Client: The target is a nuclear transport factor 2 family protein from Bacteroidota: MNIKTILFTCALFIVADYTLSAQADAEKEILLPIHQLFDGMRAGDSSMVHAAFHPTARLQTTFTNKEGNPVVHTADLEKFLVQIGTPHDQVYDEQIWGYDVKLEDNLATVWTPYSFYLGETLLHCGVNAFHVAKTEDGWKIIQITDTRKKEGCKEK

The starting minibinder is: MIKISDFEDYENILFFLIDRLKMEPEEISEFAPKIYDLDTKEELIKYVKEKYPDNPEIIKELKKKLEK

Here is the predicted structure of the unmutated complex.
């Protein structure tokens, strides 16, 4: 192995390490509004939750109703914020079981399996499908769609 | 007649009742599935009256919350 081959090999490792660090930093920034959402819910802090969302964000849930029909429900963000900020004894505790991030320019998607606890009681579970967008104020949630089921939930 | 299992009303009503009735975790685990199975506002009111008869103010609040 000559000196040119050794120098080329070392440069490849340095570039690979830099690229991996930059990718991990991007994922951390993309996850910030998602953590802010769940931390705000746990704290009953509607201002913290609101700050995680883009003003035009859409919140949806898809589920099978008791008649066996698929349903798509669109929630009102302002009503959600009121619910979070209204005094309540039971903590709104969403636990996620990992994540999968896809990134292209100013758009990321984040897929997070979850279980939702009202206080210590497991109510439902499913997956969150997030769209997160880079804005002048950082990454913001522009869409969340979740699924809901009552069976087969992972427990904390 | 609007079914209680419609998603928008279900969570709002469930969380309201759990909080106002100060339910313990075991009680919540039993109560939450039952509310989902009820089909009408009248069935919900009847169930809550029968299970929590000493809470007339909560029944009044529940009825107001169920109005559109």

Consultant: All the structures and binding effects I describe are computed predictions, not laboratory measurements.

Client: Would Ile18Val be a step backward for this binder?

Consultant: No, it is a predicted step forward, and it carries over. In the binder's first helix, valine rests against the target's Gln90 and Leu118 just as isoleucine does. A smaller hydrophobic side chain seems sufficient, though the contacts do not explain the gain.

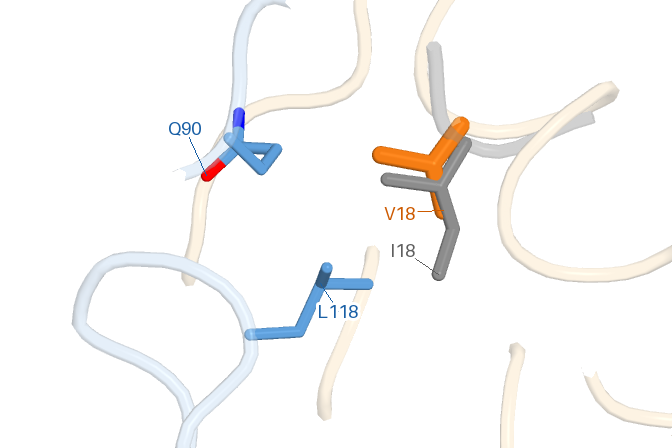
Binder Ile18Val beside target Gln90 and Leu118, with the old side chain gray, the new one orange and target residues blue. Dashes in these pictures mark polar contacts in a single prediction; the text follows the consensus of the predictions, so the two can differ.

Client: Does Phe15Leu leave binding unchanged?

Consultant: No, predicted binding goes down, so phenylalanine stays. From the first helix, its ring nestles among the target's Gln83, Tyr92, Phe116, Leu118 and Leu123. Leucine loses Phe116 and Leu123, suggesting that it is too small to fill this largely hydrophobic patch.

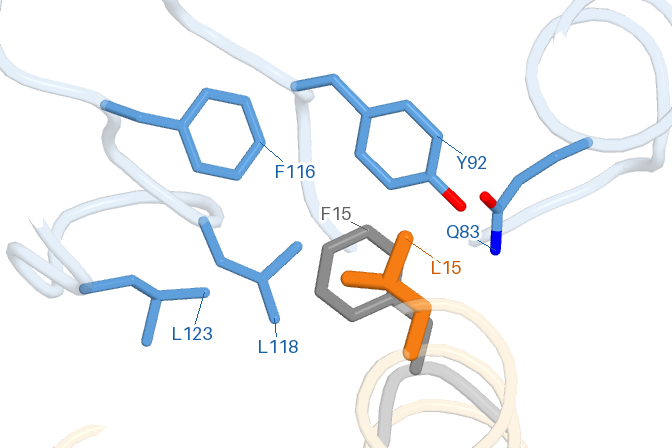
Binder Phe15Leu with target Gln83, Tyr92, Phe116, Leu118 and Leu123.

Client: Is Phe7Pro a gain or a loss for binding, in your view?

Consultant: A predicted gain, and it is kept. Phenylalanine lies against the target's Thr61, His73 and Arg148, whereas proline meets Phe63 and His73. Binder Asp37 also loses a backbone hydrogen bond to target Lys66. Proline often suits the beginning of a helix, so it may steady the first helix here.

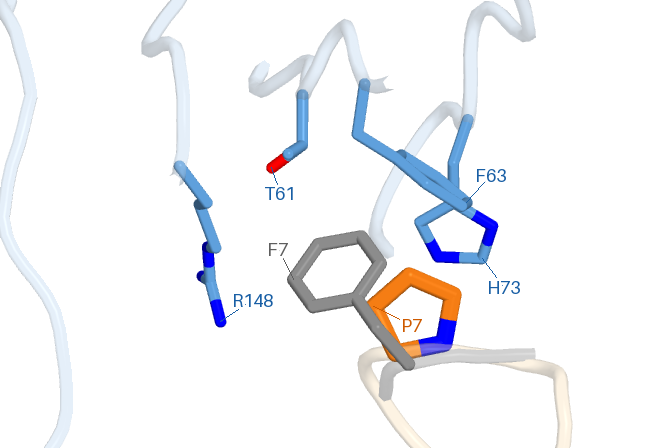
Binder Phe7Pro with target Thr61, Phe63, His73 and Arg148.

Client: Can Ser29Lys be regarded as beneficial for engaging the target?

Consultant: No, it is predicted to be inconsequential and is left out. Serine, in the second helix, only grazes target Thr121. The longer lysine leans on that residue, apparently adding little.

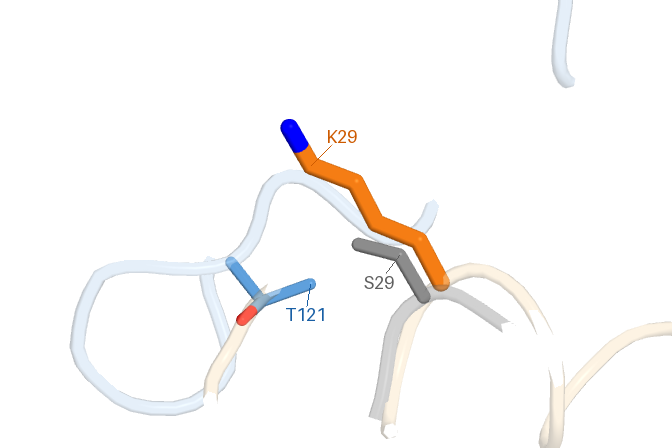
Binder Ser29Lys beside target Thr121.

Client: Is complex formation favoured or disfavoured by Asp6Ser with Glu11Tyr?

Consultant: Disfavoured in the prediction, and both are dropped. Binder Glu11, in the first helix, forms a hydrogen bond to target His124 and a salt bridge to Arg148. Tyrosine touches both and keeps the hydrogen bond, but has no charge for the bridge. That loss may outweigh the closer contact of binder loop residue Ser6 with target His73, though neither mutation is tested alone.

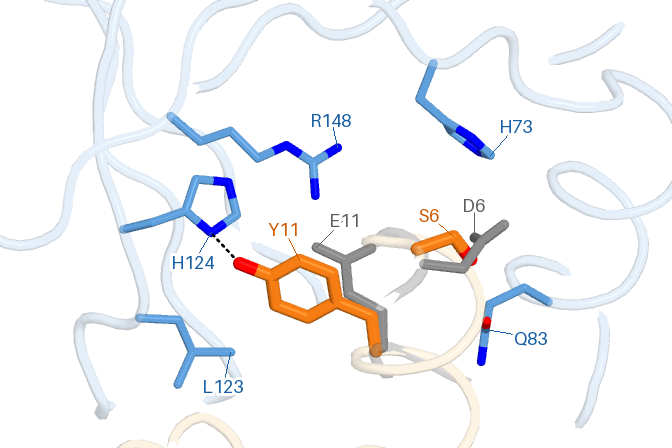
Binder Glu11Tyr and Asp6Ser with target His73, His124 and Arg148.

Client: Is the design with Glu11Arg, Ile28Met and Leu38Ser worse at binding than the best design so far?

Consultant: Yes, it is predicted to be far worse and is discarded. No reliable bound arrangement emerges, so the new contacts are unknown. Beforehand, binder Ile28 in the second helix rests on target Thr121, and binder loop residue Leu38 brushes target Lys66. Arginine at position 11 could repel target Arg148, but the other mutations may contribute.

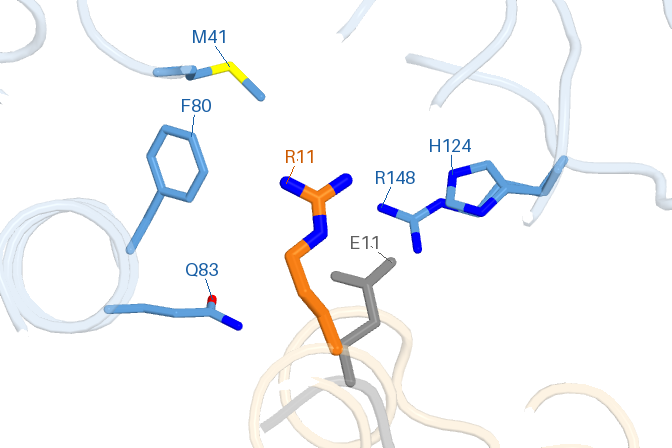
Binder Glu11Arg with target Gln83, His124 and Arg148.

Client: Would Glu8Gln, Glu11Asn and Phe15Asn together be a step backward?

Consultant: Yes, predicted binding worsens greatly, with no dependable placement on the target, and none is kept. In the best design so far, Glu8 touches the target's Ala75 and Lys79 and hydrogen-bonds to its Asp76 backbone. These neutral amides strip the first helix of two negative charges and an aromatic ring, plausibly undermining both charge pairing and hydrophobic packing.

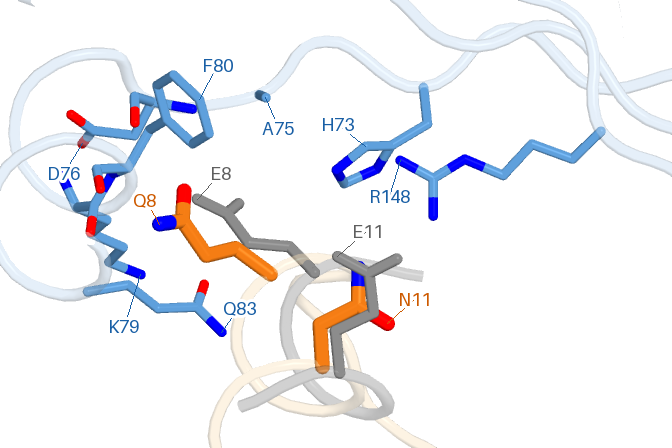
Binder Glu8Gln and Glu11Asn, overlaid on the earlier design's pose, with target Ala75, Asp76, Lys79 and Arg148.

Client: Do Asp6Leu, Glu11Lys and Tyr36Phe leave binding unchanged?

Consultant: No, predicted binding falls sharply, and all three are dropped. Before the change, binder Asp6 skims target His73, while binder Tyr36 in the second helix holds target Lys66 through packing and a backbone hydrogen bond. The new complex is too uncertain to read. Lysine would put a positive charge near target Arg148, a plausible but unisolated cause.

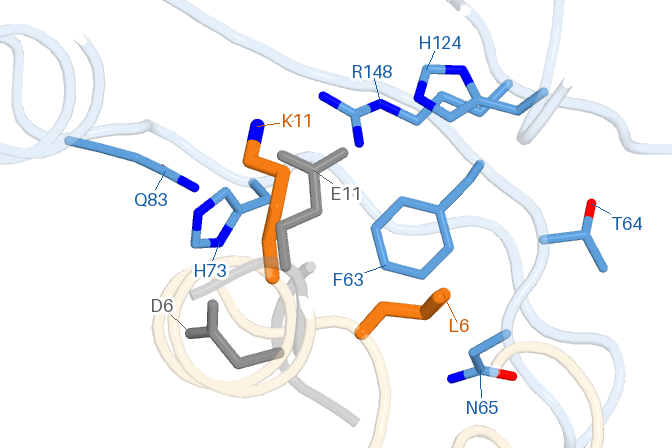
Binder Glu11Lys and Asp6Leu, overlaid on the earlier design's pose, with target Phe63, His73, His124 and Arg148.

Client: Is the combination of Asp6Asn, Leu14Ile and Lys65Tyr a gain or a loss?

Consultant: A predicted gain, and all three carry over. Asn6 settles against the target's Phe63 and His73. Binder position 14, in the first helix, trades a faint touch on target Leu123 for one on Leu118, while position 65, in the fourth, makes no lasting contact either way.

Elsewhere, binder Lys3 gains a salt bridge to target Glu67, and binder Glu8 and Tyr10 gain hydrogen bonds to target His73 and Lys66, respectively. Some contacts go, including binder Pro7's with target His73. The binder's front end may fit better overall, but no single mutation can take the credit.

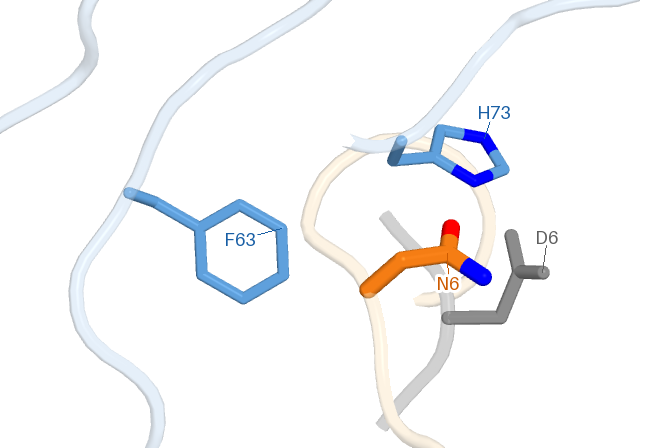
Binder Asp6Asn beside target Phe63 and His73.

Client: Can Glu11Asp, Asn12Ser and Phe15Ile be regarded as beneficial?

Consultant: No, these first-helix mutations are predicted to be highly detrimental and are discarded. Asp11 retains the links to target His124 and Arg148, Ser12 loses a faint touch on target Lys79, and Ile15 loses target Gln83 while keeping Tyr92, Phe116 and Leu118. A shorter acid and a missing ring may fit less well, but such modest contact changes hardly explain so large a drop.

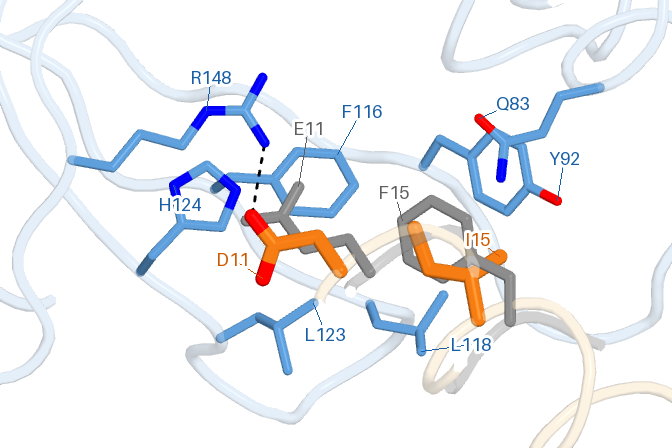
Binder Phe15Ile and Glu11Asp with target Gln83, Tyr92, Phe116, Leu118, His124 and Arg148.

Client: Is complex formation favoured or disfavoured by Phe31Met?

Consultant: Neither; predicted binding is about the same, so phenylalanine remains. Neither side chain at this second-helix position consistently reaches the target. Binder Asn6 loses contact with target Phe63 at no evident cost.

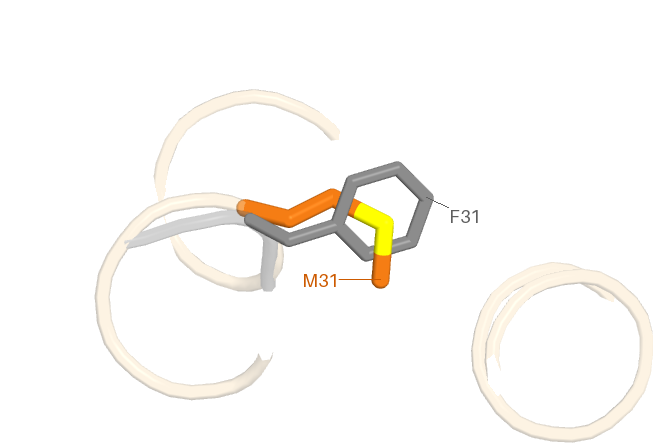
Binder Phe31Met, with no target residue close enough to draw.

Client: Is the design with Ser5Glu and Ile45Val worse at binding than the best design so far?

Consultant: No, it is predicted to be better, and both are kept. Binder loop position 5 only grazes target Phe63 before and after, and position 45, in the third helix, has no stable target contact. Binder Asn6 again loses target Phe63. The contacts leave this gain unexplained.

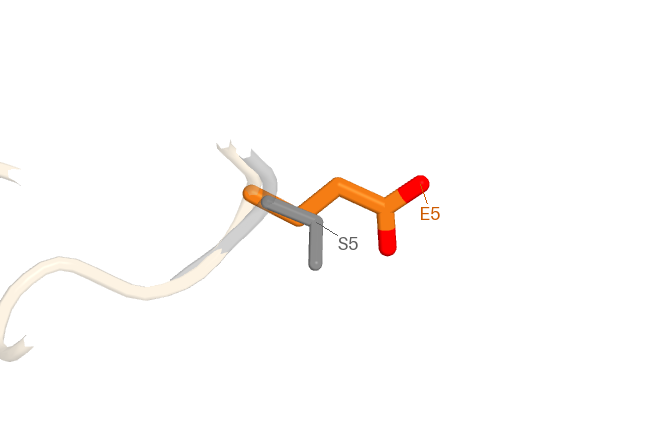
Binder Ser5Glu, with no target residue near enough to show.

Client: Would Phe15Tyr, Val18Trp and Ala32Leu be a step backward?

Consultant: Yes, modelled binding worsens greatly, with no trustworthy bound structure, so none stays. Binder Phe15 and Val18 both rest on target Leu118, and binder Ala32, in the second helix, lightly touches target Leu123. All three replacements are larger and together may overcrowd this patch.

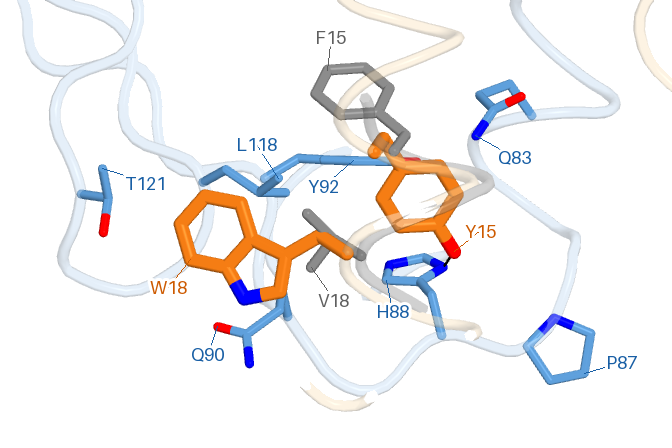
Binder Phe15Tyr and Val18Trp with target Gln83, Gln90, Tyr92 and Leu118.

Client: Does Met1Lys leave binding unchanged?

Consultant: Yes, predicted binding is essentially unchanged, and methionine stays. Neither residue at the binder's opening loop makes persistent target contact, so the added charge seems to find no partner.

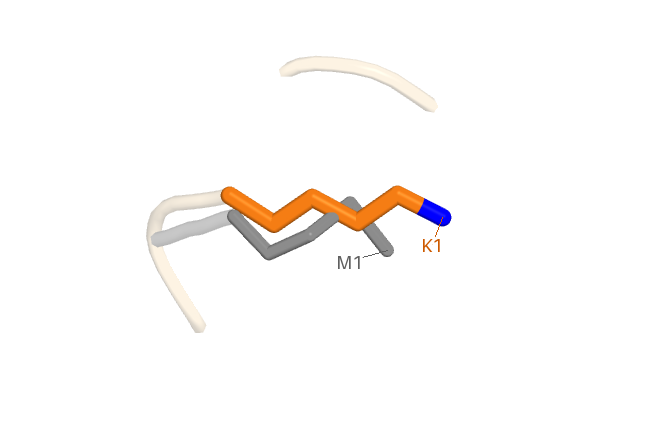
Binder Met1Lys, with no target residue close enough to draw.

Client: Is the binder mutation Glu67Ser a gain or a loss?

Consultant: Seemingly neither; the prediction is a wash, and it is not adopted. This fourth-helix position does not steadily engage the target with either side chain, which may be why its charge matters little.

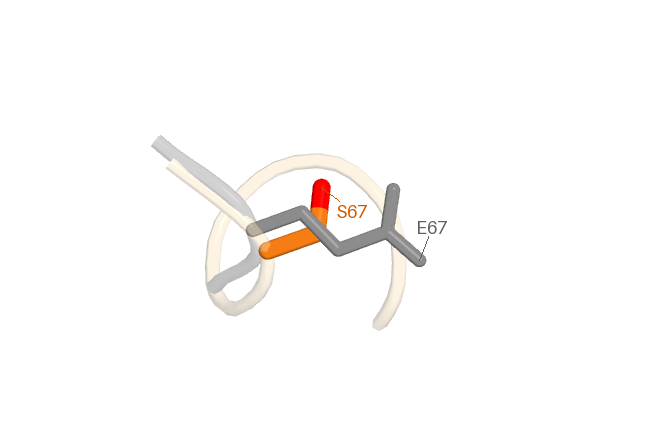
Binder Glu67Ser, with no target residue near enough to show.

Client: Can Glu11Ile, Phe15Leu and Asp19Ser be regarded as beneficial?

Consultant: No, these first-helix mutations are predicted to be very detrimental and are dropped. Ile11 lies against the target's Phe116, Leu123 and His124 but forfeits the hydrogen bond and salt bridge. Leu15 again loses target Phe116. Binder Asp19 rests on target His88 and hydrogen-bonds to the Asp89 backbone despite their like charges, whereas serine merely brushes target Pro87 and His88. The new hydrophobic contacts apparently cannot offset these combined losses.

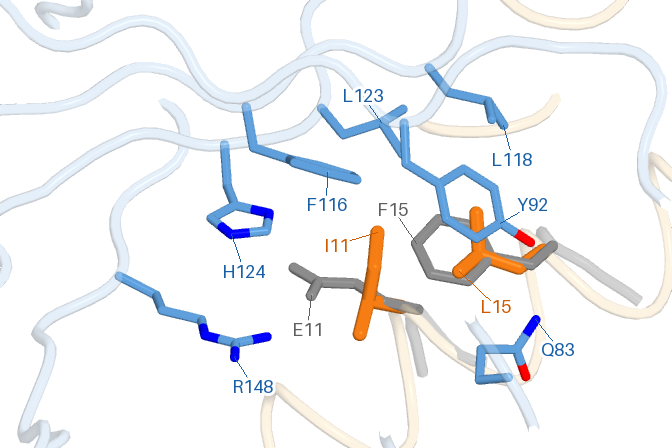
Binder Phe15Leu and Glu11Ile with target Tyr92, Phe116, Leu123, His124 and Arg148.

Client: Which design comes out best overall?

Consultant: The one carrying Ser5Glu, Asp6Asn, Phe7Pro, Leu14Ile, Ile18Val, Ile45Val and Lys65Tyr. It is predicted to bind far better than the start, with a confidently modelled interface. Its sequence is: MIKIENPEDYENIIFFLVDRLKMEPEEISEFAPKIYDLDTKEELVKYVKEKYPDNPEIIKELKKYLEK

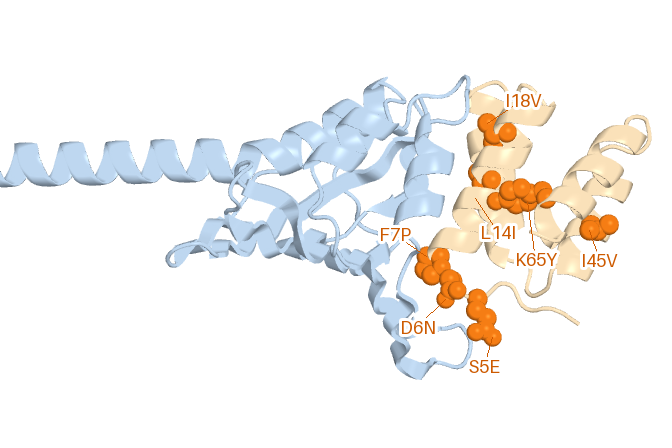
The final complex, with the target pale blue, the binder pale orange and side chains that differ from the start as orange spheres.

Client: What does this target want from a binder?

Consultant: The predictions favour a first helix with Phe15 against the target's Gln83, Tyr92, Phe116 and Leu118, and Glu11 paired with target His124 and Arg148. Leucine at position 15 is enough to weaken predicted binding. Every design replacing Glu11 also fares worse, even with aspartate, though always alongside other mutations. Compact Val18 beside target Leu118 and Pro7 beside target Phe63 each help individually, while Asn6, at target His73, is supported only as part of a group.

Around that centre, binder Asp19 and Lys22 engage the target's His88 and Asp89 loop, and binder Ile28 covers target Gln90 and Thr121. Binder Lys3 pairs with target Glu67, and binder Tyr10, Asp39 and the backbones of Tyr36 and Leu38 hold target Lys66. None of these is tested alone.

The predictions argue against a positive or neutral residue at position 11, losing the ring at 15, or enlarging 15, 18 and 32 together. They favour keeping the charge pair and a snug aromatic fit while refining the residues around them.